# Fitting a minibinder to a tRNA methyltransferase

How can a small protein grip a surface where greasy side chains lie among charged ones? Covering leucines and prolines is usually rewarding, but any charge or backbone carbonyl stripped of water needs a new partner. This is the problem posed by our site on tRNA (guanine-N(1)-)-methyltransferase from Xanthomonas axonopodis pv. citri.

Target sequence: MRIDVISLFPEFIAQCAAFGVVGRAQERGLLELQGWNPREHAQGNYRRVDDRPFGGGPGMVMLIEPLRACLDAVQAADARPAPVIYLSPQGRPLTQVLARELAQLPRMVLVCGRYEGVDERFLAQAVDMEISIGDYVLSGGELGAAVVVDVVARLQDGVLNDAESAAQDSFEGPQGLLDCPHYSHPATHAWGDVPDVLRSGNHAAIARWRRKQSLGRTWLRRPDLLDEAGLEKNDRRLLDEFRRELAPGDEK

The binder has 66 residues and meets the target with two helices.

Starting sequence: MEKKKEEEKALKDAIEYLEFLIKFLLDEIEEAKDKGDDYEEKILKRRLNRKLKYFEEYLEKEKKNQ

A model of the two together, with the target as the first chain:
């Protein structure tokens, strides 16, 4: 997969991508990451990338032409088709479902805004998608771009080792469920002991317990992620068990 | 070298990209309609129409390669 990032700080994305899973993906040639600075494509003596908003108000707005010229250079650098994605709190929330769909693409272009944002005409005419990483205002789109890079990089074939892949398969339920609780050594501790089922060596009981915890936690903490009506019979049974095991006086 | 192989891969990649993006835009249009966001609906429909035109062109190329 190739990812092109348009940012006034492309070195930030390069640093974020230098480590761990994303770093391994690049080392293995499974991810190609290229940063692009609109300032290098700005015209005129001052190479301006921003100006004051029409109608007044505080702050600055990123200009159309430096972004368009930069995007044209990005499009010329590789023939693979790519959605142009703007990182914005107004965008579609990034979920694991969307991340898996993006990870199947051969290429994407990420556009990072700064200041008050980008000129609306660039968004309307040059952007294909807007993605949000949450309901908060950031100093720029670069953190959002780094999140997109990370979630798609880990989904490239050959990026996760066998243990990481098996652990993910073992602990993930249907898409959108919360994870189950995790425990490691030591088995006994002043802050509590590992649950007996996880120490039992009974792999079927462990898998069943983990699934029940995932369903129950999602039901309690993030009911918006749970399609209770669409649960398979076995999963509905596990959720009902979780509810019955809940101590009297506990809330959802 | 592998010009035919590269052309077949490029065509497949373009069709998969367009199928993804068309589906995404259709979902976004429905949400904009449900919210009564007429401005966003108009922009999304323009994006969709441009992508549908490209999709038709790539599908015609795929037929010729059979």
């Amino acid at each position: 997969m190739r990812i092109d990032v348009i940012s006034l700080f492309p070195e930030f994305i390069a640093q974020c991508a230098a480590f761990g899973v994303v770093g391994r993906a690049q080392e293995r040639g499974l991810l190609e990451l290229q940063g692009w600075n609109p300032r290098e494509h700005a015209q005129g003596n001052y190479r301006r990338v921003d100006d004051r908003p029409f109608g007044g108000g505080p702050g600055m707005v990123m200009l159309i032409e430096p972004l368009r010229a930069c995007l044209d250079a990005v499009q010329a650098a590789d023939a693979r088709p790519a959605p142009v994605i703007y990182l914005s709190p107004q965008g579609r929330p990034l979920t694991q479902v969307l991340a898996r769909e993006l990870a199947q693409l051969p290429r994407m272009v990420l556009v990072c805004g700064r200041y008050e944002g980008v000129d609306e005409r660039f968004l309307a005419q040059a952007v294909d998608m807007e993605i949000s990483i949450g309901d908060y205002v950031l100093s720029g789109g670069e953190l959002g771009a780094a999140v997109v890079v990370d979630v798609v990089a880990r989904l490239q074939d050959g990026v996760l080792n066998d243990a990481e892949s098996a652990a993910q398969d073992s602990f993930e339920g249907p898409q959108g469920l919360l994870d189950c609780p995790h425990y490691s050594h030591p088995a006994t501790h002043a802050w509590g002991d590992v649950p007996d089922v996880l120490r039992s060596g009974n792999h079927a009981a462990i898998a069943r317990w983990r699934r029940k915890q995932s369903l129950g936690r999602t039901w309690l903490r993030r009911p918006d992620l749970l399609d209770e009506a669409g649960l398979e019979k076995n999963d509905r049974r596990l959720l009902d068990e979780f509810r019955r095991e809940l101590a009297p006086g506990d809330e959802k | 070298m592998e010009k035919k192989k590269e052309e077949e891969k490029a065509l497949k990649d373009a069709i998969e990209y367009l199928e993804f993006l068309i589906k995404f835009l259709l979902d976004e249009i429905e949400e904009a309609k449900d919210k009564g966001d007429d401005y966003e609906e108009k922009i999304l429909k323009r994006r969709l129409n441009r992508k549908l035109k490209y999709f038709e062109e790539y599908l015609e190329k795929e037929k010729k390669n059979q």

Every structure and binding outcome here is computed, not measured. Each variant is made from, and compared with, the best design so far, which we call the template. Mutations are always in the binder, and target residues are marked as such.

## 1. R50F

Q: Does R50F give better affinity than the template has?

A: No, predicted affinity is poorer. R50, on helix 2, only grazes target A124 and Q125, and phenylalanine finds no lasting contact. The mutation probably leaves a greasy ring with nothing to cover.

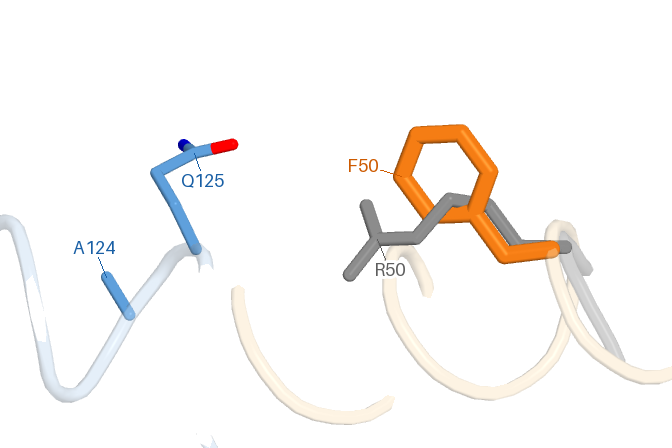
R50F near target A124 and Q125, with the old side chain gray, the new one orange and target residues blue. Only one of the repeated predictions is pictured each time, with dashes for its possible hydrogen bonds; a bond that most other predictions lack is treated as absent in the text.

## 2. F24P and E31I

Q: After F24P and E31I, does the binder bind more or less avidly?

A: Far less avidly, the prediction says. On helix 1, F24 rests against target R92 and M129, while E31 pairs with that arginine. The variant cannot be placed reliably on the target. Proline may disrupt the helix, but the two mutations are not separated here.

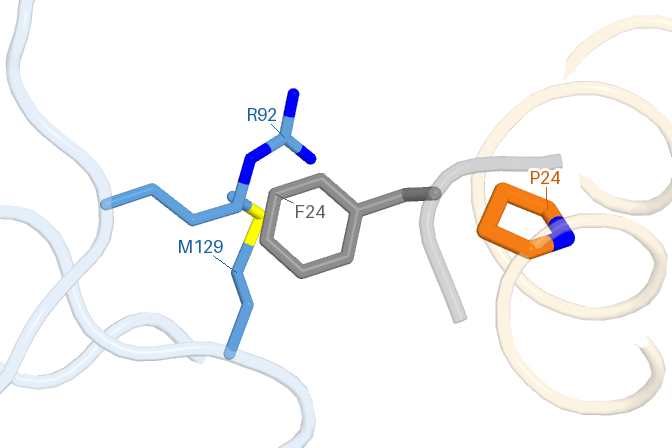
F24P with target R92 and M129.

## 3. Y17M

Q: How does Y17M change affinity?

A: It raises predicted affinity, and M17 enters the template. On helix 1, methionine touches the same target residues as tyrosine: P81, A82, P83 and L105. Its flexible, nonpolar chain may fit this patch more comfortably. Elsewhere, binder D13 settles against target P81, and binder Y39 against target E120.

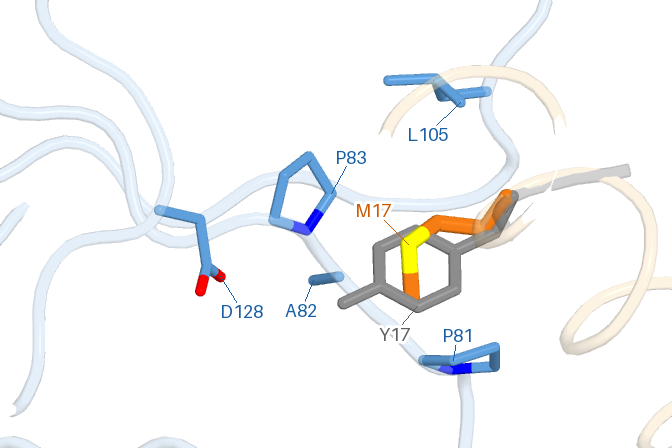
Y17M with target P81, A82, P83, L105 and D128.

## 4. F24W

Q: Were the binder to carry F24W, how would it fare?

A: Likely on par with the template, as modelled, so F24 stays. Tryptophan keeps target R92 and M129 and also reaches L98. However, binder D13 and R47 lose contacts, which may cancel the gain.

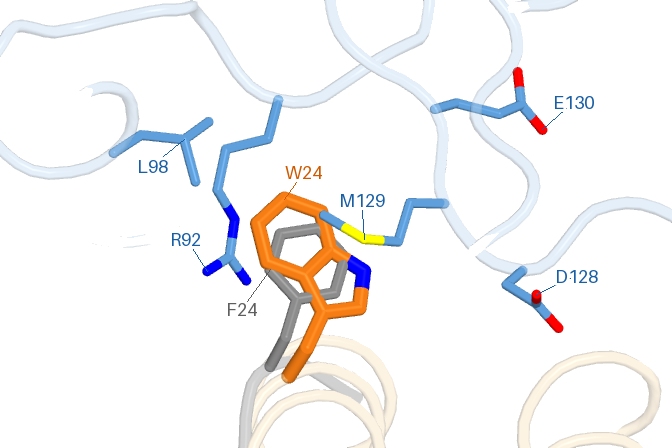
F24W with target R92, L98, D128, M129 and E130.

## 5. K51Y

Q: Is the K51Y variant a stronger or weaker binder than the template?

A: Weaker, by prediction. K51, on helix 2, forms a salt bridge with target D128. Tyrosine hydrogen-bonds to that aspartate but offers no positive charge, probably a poor exchange. Binder R47 also loses its salt bridge to target E130.

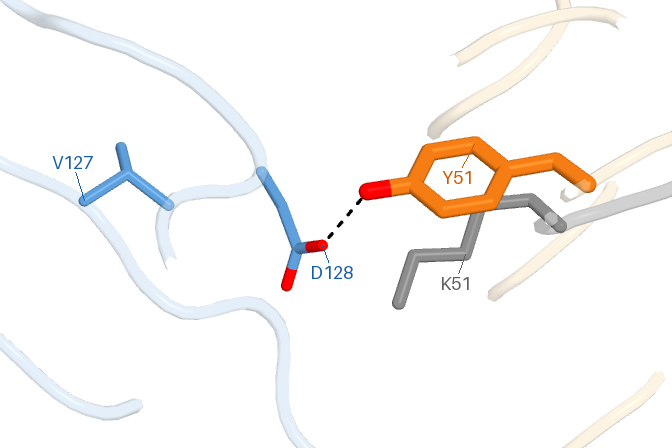
K51Y with target V127 and D128.

## 6. E31L

Q: Does E31L improve on the template's affinity?

A: No, computed affinity is about equal, and E31 stays. Leucine makes no lasting target contact, and the salt bridges from binder E31 and E28 to target R92 both disappear. They seem to be worth little, perhaps because water competes for these charges.

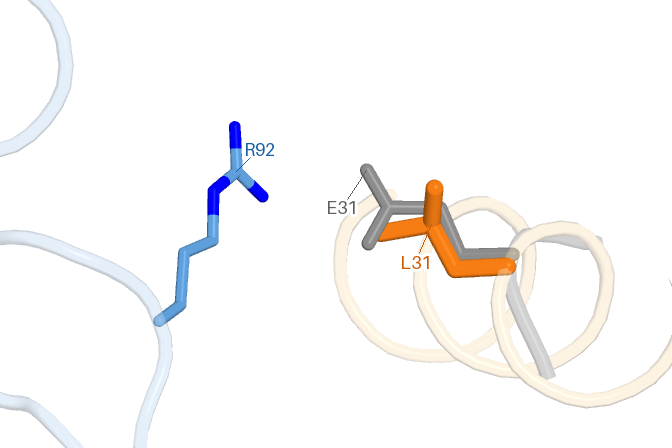
E31L with target R92.

## 7. D13I

Q: After D13I, is the target held more or less avidly?

A: Much less avidly, in the model. D13, on helix 1, lies against target P81 and P106. Isoleucine keeps only the latter, and binder M17 loses target A82. The branched side chain may disturb how this helix sits against the target's loop.

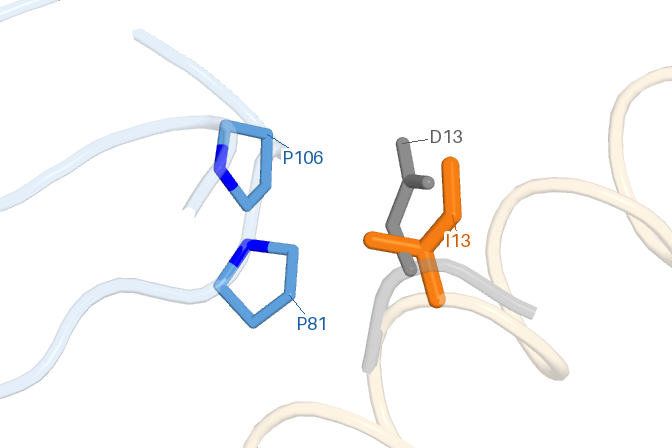
D13I with target P81 and P106.

## 8. L25V

Q: What does L25V do to affinity?

A: It lowers predicted affinity sharply. L25, on helix 1, merely brushes target D128, and valine has no stable target contact, so direct contacts hardly explain the drop. Shorter and less suited to helices, valine may alter the binder's own packing. Consistent with a shift, binder D13 loses target P81 and binder E28 loses target R92.

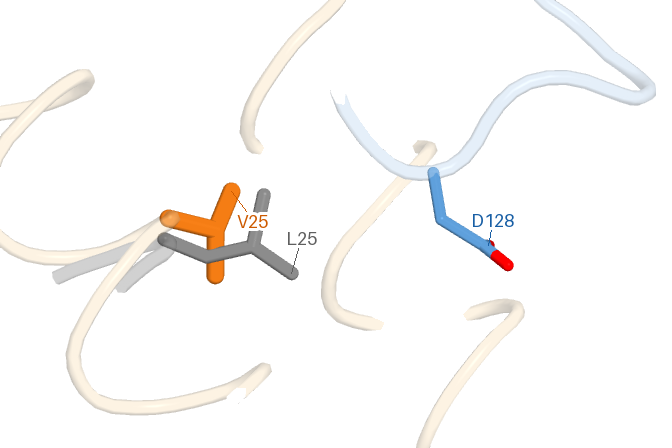
L25V with target D128.

## 9. R47E

Q: How would a binder carrying R47E fare against the template?

A: Far worse, by computation. From helix 2, R47 hydrogen-bonds to the backbone of target L123 and V127 and pairs with target E130. Glutamate cannot donate those bonds and brings negative charge toward an acidic region, plausibly why no dependable binding arrangement emerges.

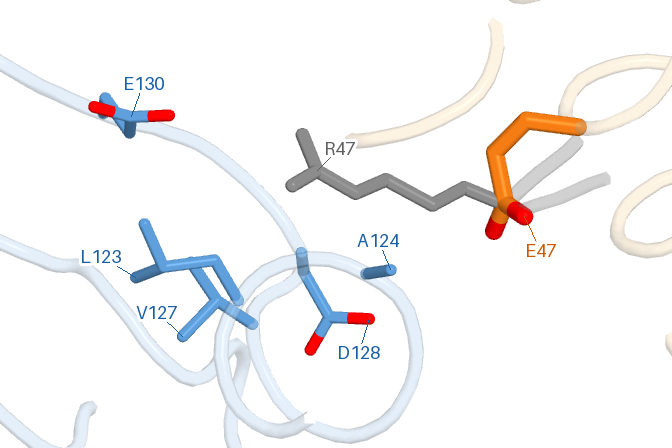
R47E with target L123, A124, V127, D128 and E130.

## 10. I43V

Q: Is the I43V variant stronger or weaker?

A: Neither; it is predicted to roughly match the template, which keeps I43. Both side chains reach from helix 2 to target A124, so isoleucine's extra carbon appears dispensable.

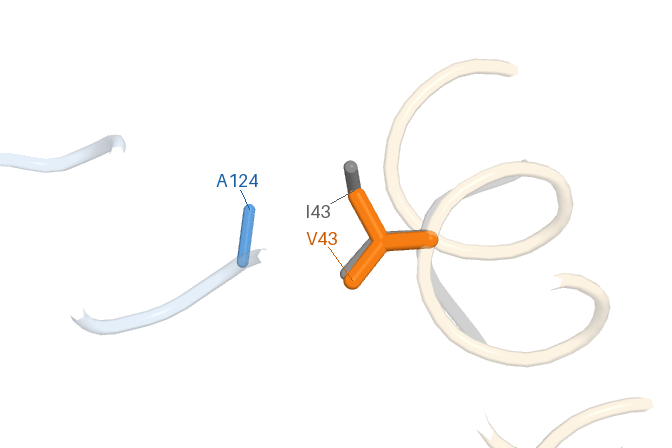
I43V with target A124.

## 11. E31D

Q: Does E31D give better affinity?

A: No, expected affinity is about equal, and the template stands. Aspartate keeps the charge but, being shorter, loses the bridge to target R92. Again that pairing seems optional, which casts suspicion on the proline in variant 2.

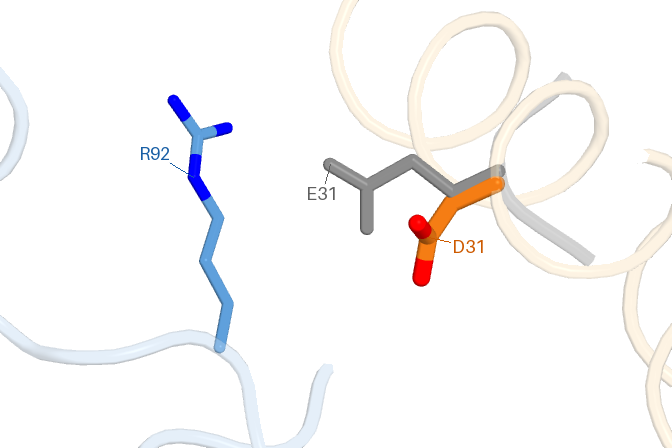
E31D with target R92.

## 12. E16F and R47K

Q: After E16F and R47K, does the binder bind more or less avidly?

A: More avidly, as modelled, and both mutations join the template. E16, on helix 1, has no regular partner, whereas phenylalanine lies against target Q104 and L105. K47 preserves the backbone hydrogen bonds to target L123 and V127 and now touches A124, but gives up the bridge to target E130. Binder E40 also no longer sits near that like charge. New nonpolar contact and reduced repulsion may both help, though neither mutation can be credited alone.

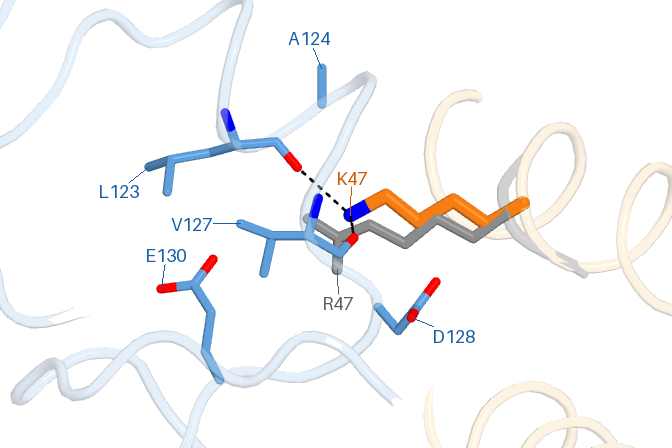
R47K with target L123, A124, V127, D128 and E130.

## 13. R50Q

Q: How does R50Q change affinity?

A: Predicted affinity is about unchanged, so R50 stays. Glutamine gives up arginine's glancing contact with target A124 and Q125. Since phenylalanine does worse here, albeit on an earlier template, polarity may matter more than charge.

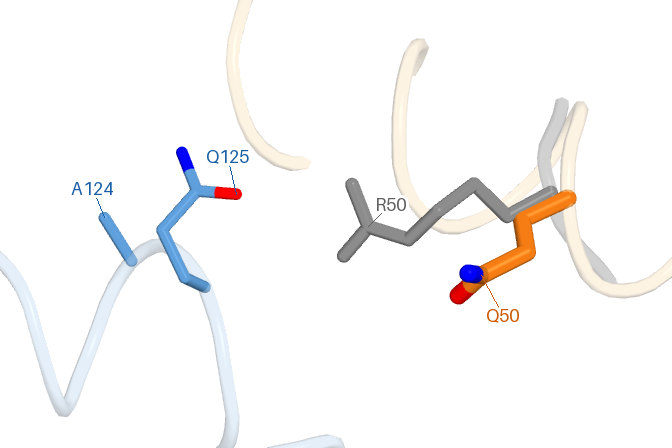
R50Q with target A124 and Q125.

## 14. I43R

Q: Were the binder to carry I43R, how would it compare?

A: It is expected to do far worse. Arginine loses isoleucine's contact with target A124 and finds no replacement. Binder M17 also loses target L105, and binder L21 loses target M129. A long, charged side chain probably fits badly here and displaces the binder.

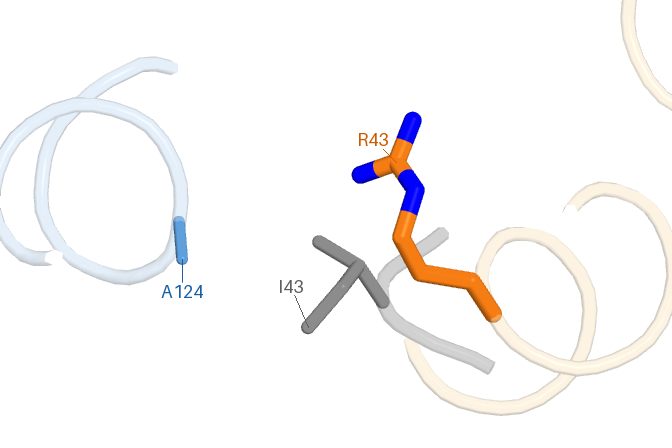
I43R with target A124.

## 15. A10L

Q: Is the A10L variant a stronger or weaker binder?

A: Stronger, by prediction, and L10 is kept. Alanine, early in helix 1, makes no persistent target contact, while leucine reaches target A79 and R80. It likely helps by extending the interface along that loop.

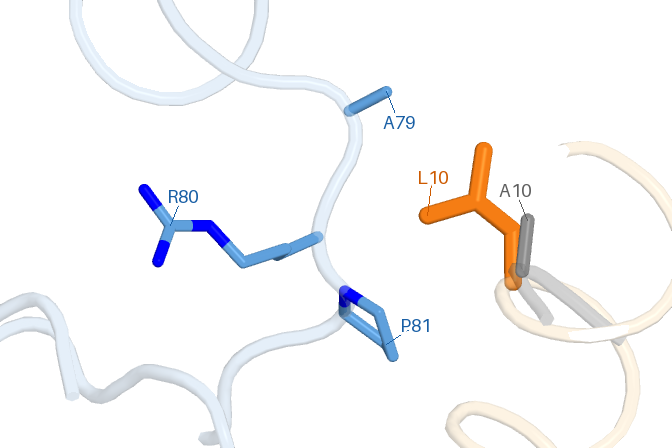
A10L with target A79, R80 and P81.

## What this target wants

The best design carries A10L, E16F, Y17M and R47K. It is predicted to bind far better than the start, with a confidently modelled interface.

Final sequence: MEKKKEEEKLLKDAIFMLEFLIKFLLDEIEEAKDKGDDYEEKILKRKLNRKLKYFEEYLEKEKKNQ

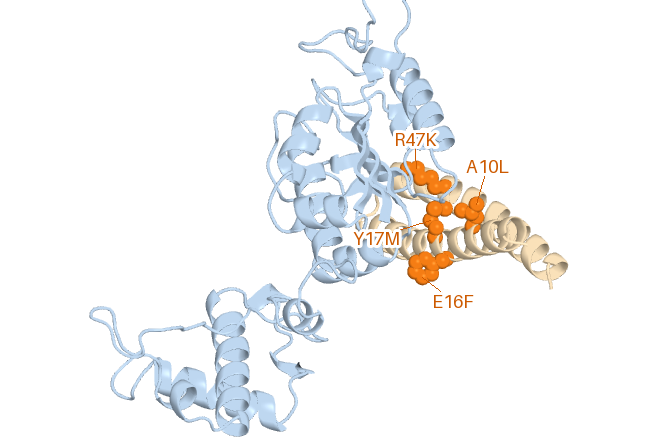
The final complex, with the target pale blue, the binder pale orange and side chains that differ from the start as orange spheres.

On helix 1, the predictions favor a long nonpolar face. L10 and M17 follow the target's loop from A79 to P83, and F16 meets target Q104 and L105. F20 and L21, never varied, join F24 around target M129. On helix 2, they favor a compact nonpolar residue at 43, a positive hydrogen-bond donor at 47 for the target's backbone, and lysine at 51 for target D128.

Salt bridges to target R92 appear dispensable. The predictions argue against isoleucine at 13, valine at 25, arginine at 43, negative charge at 47, phenylalanine at 50 and, less certainly, proline within helix 1.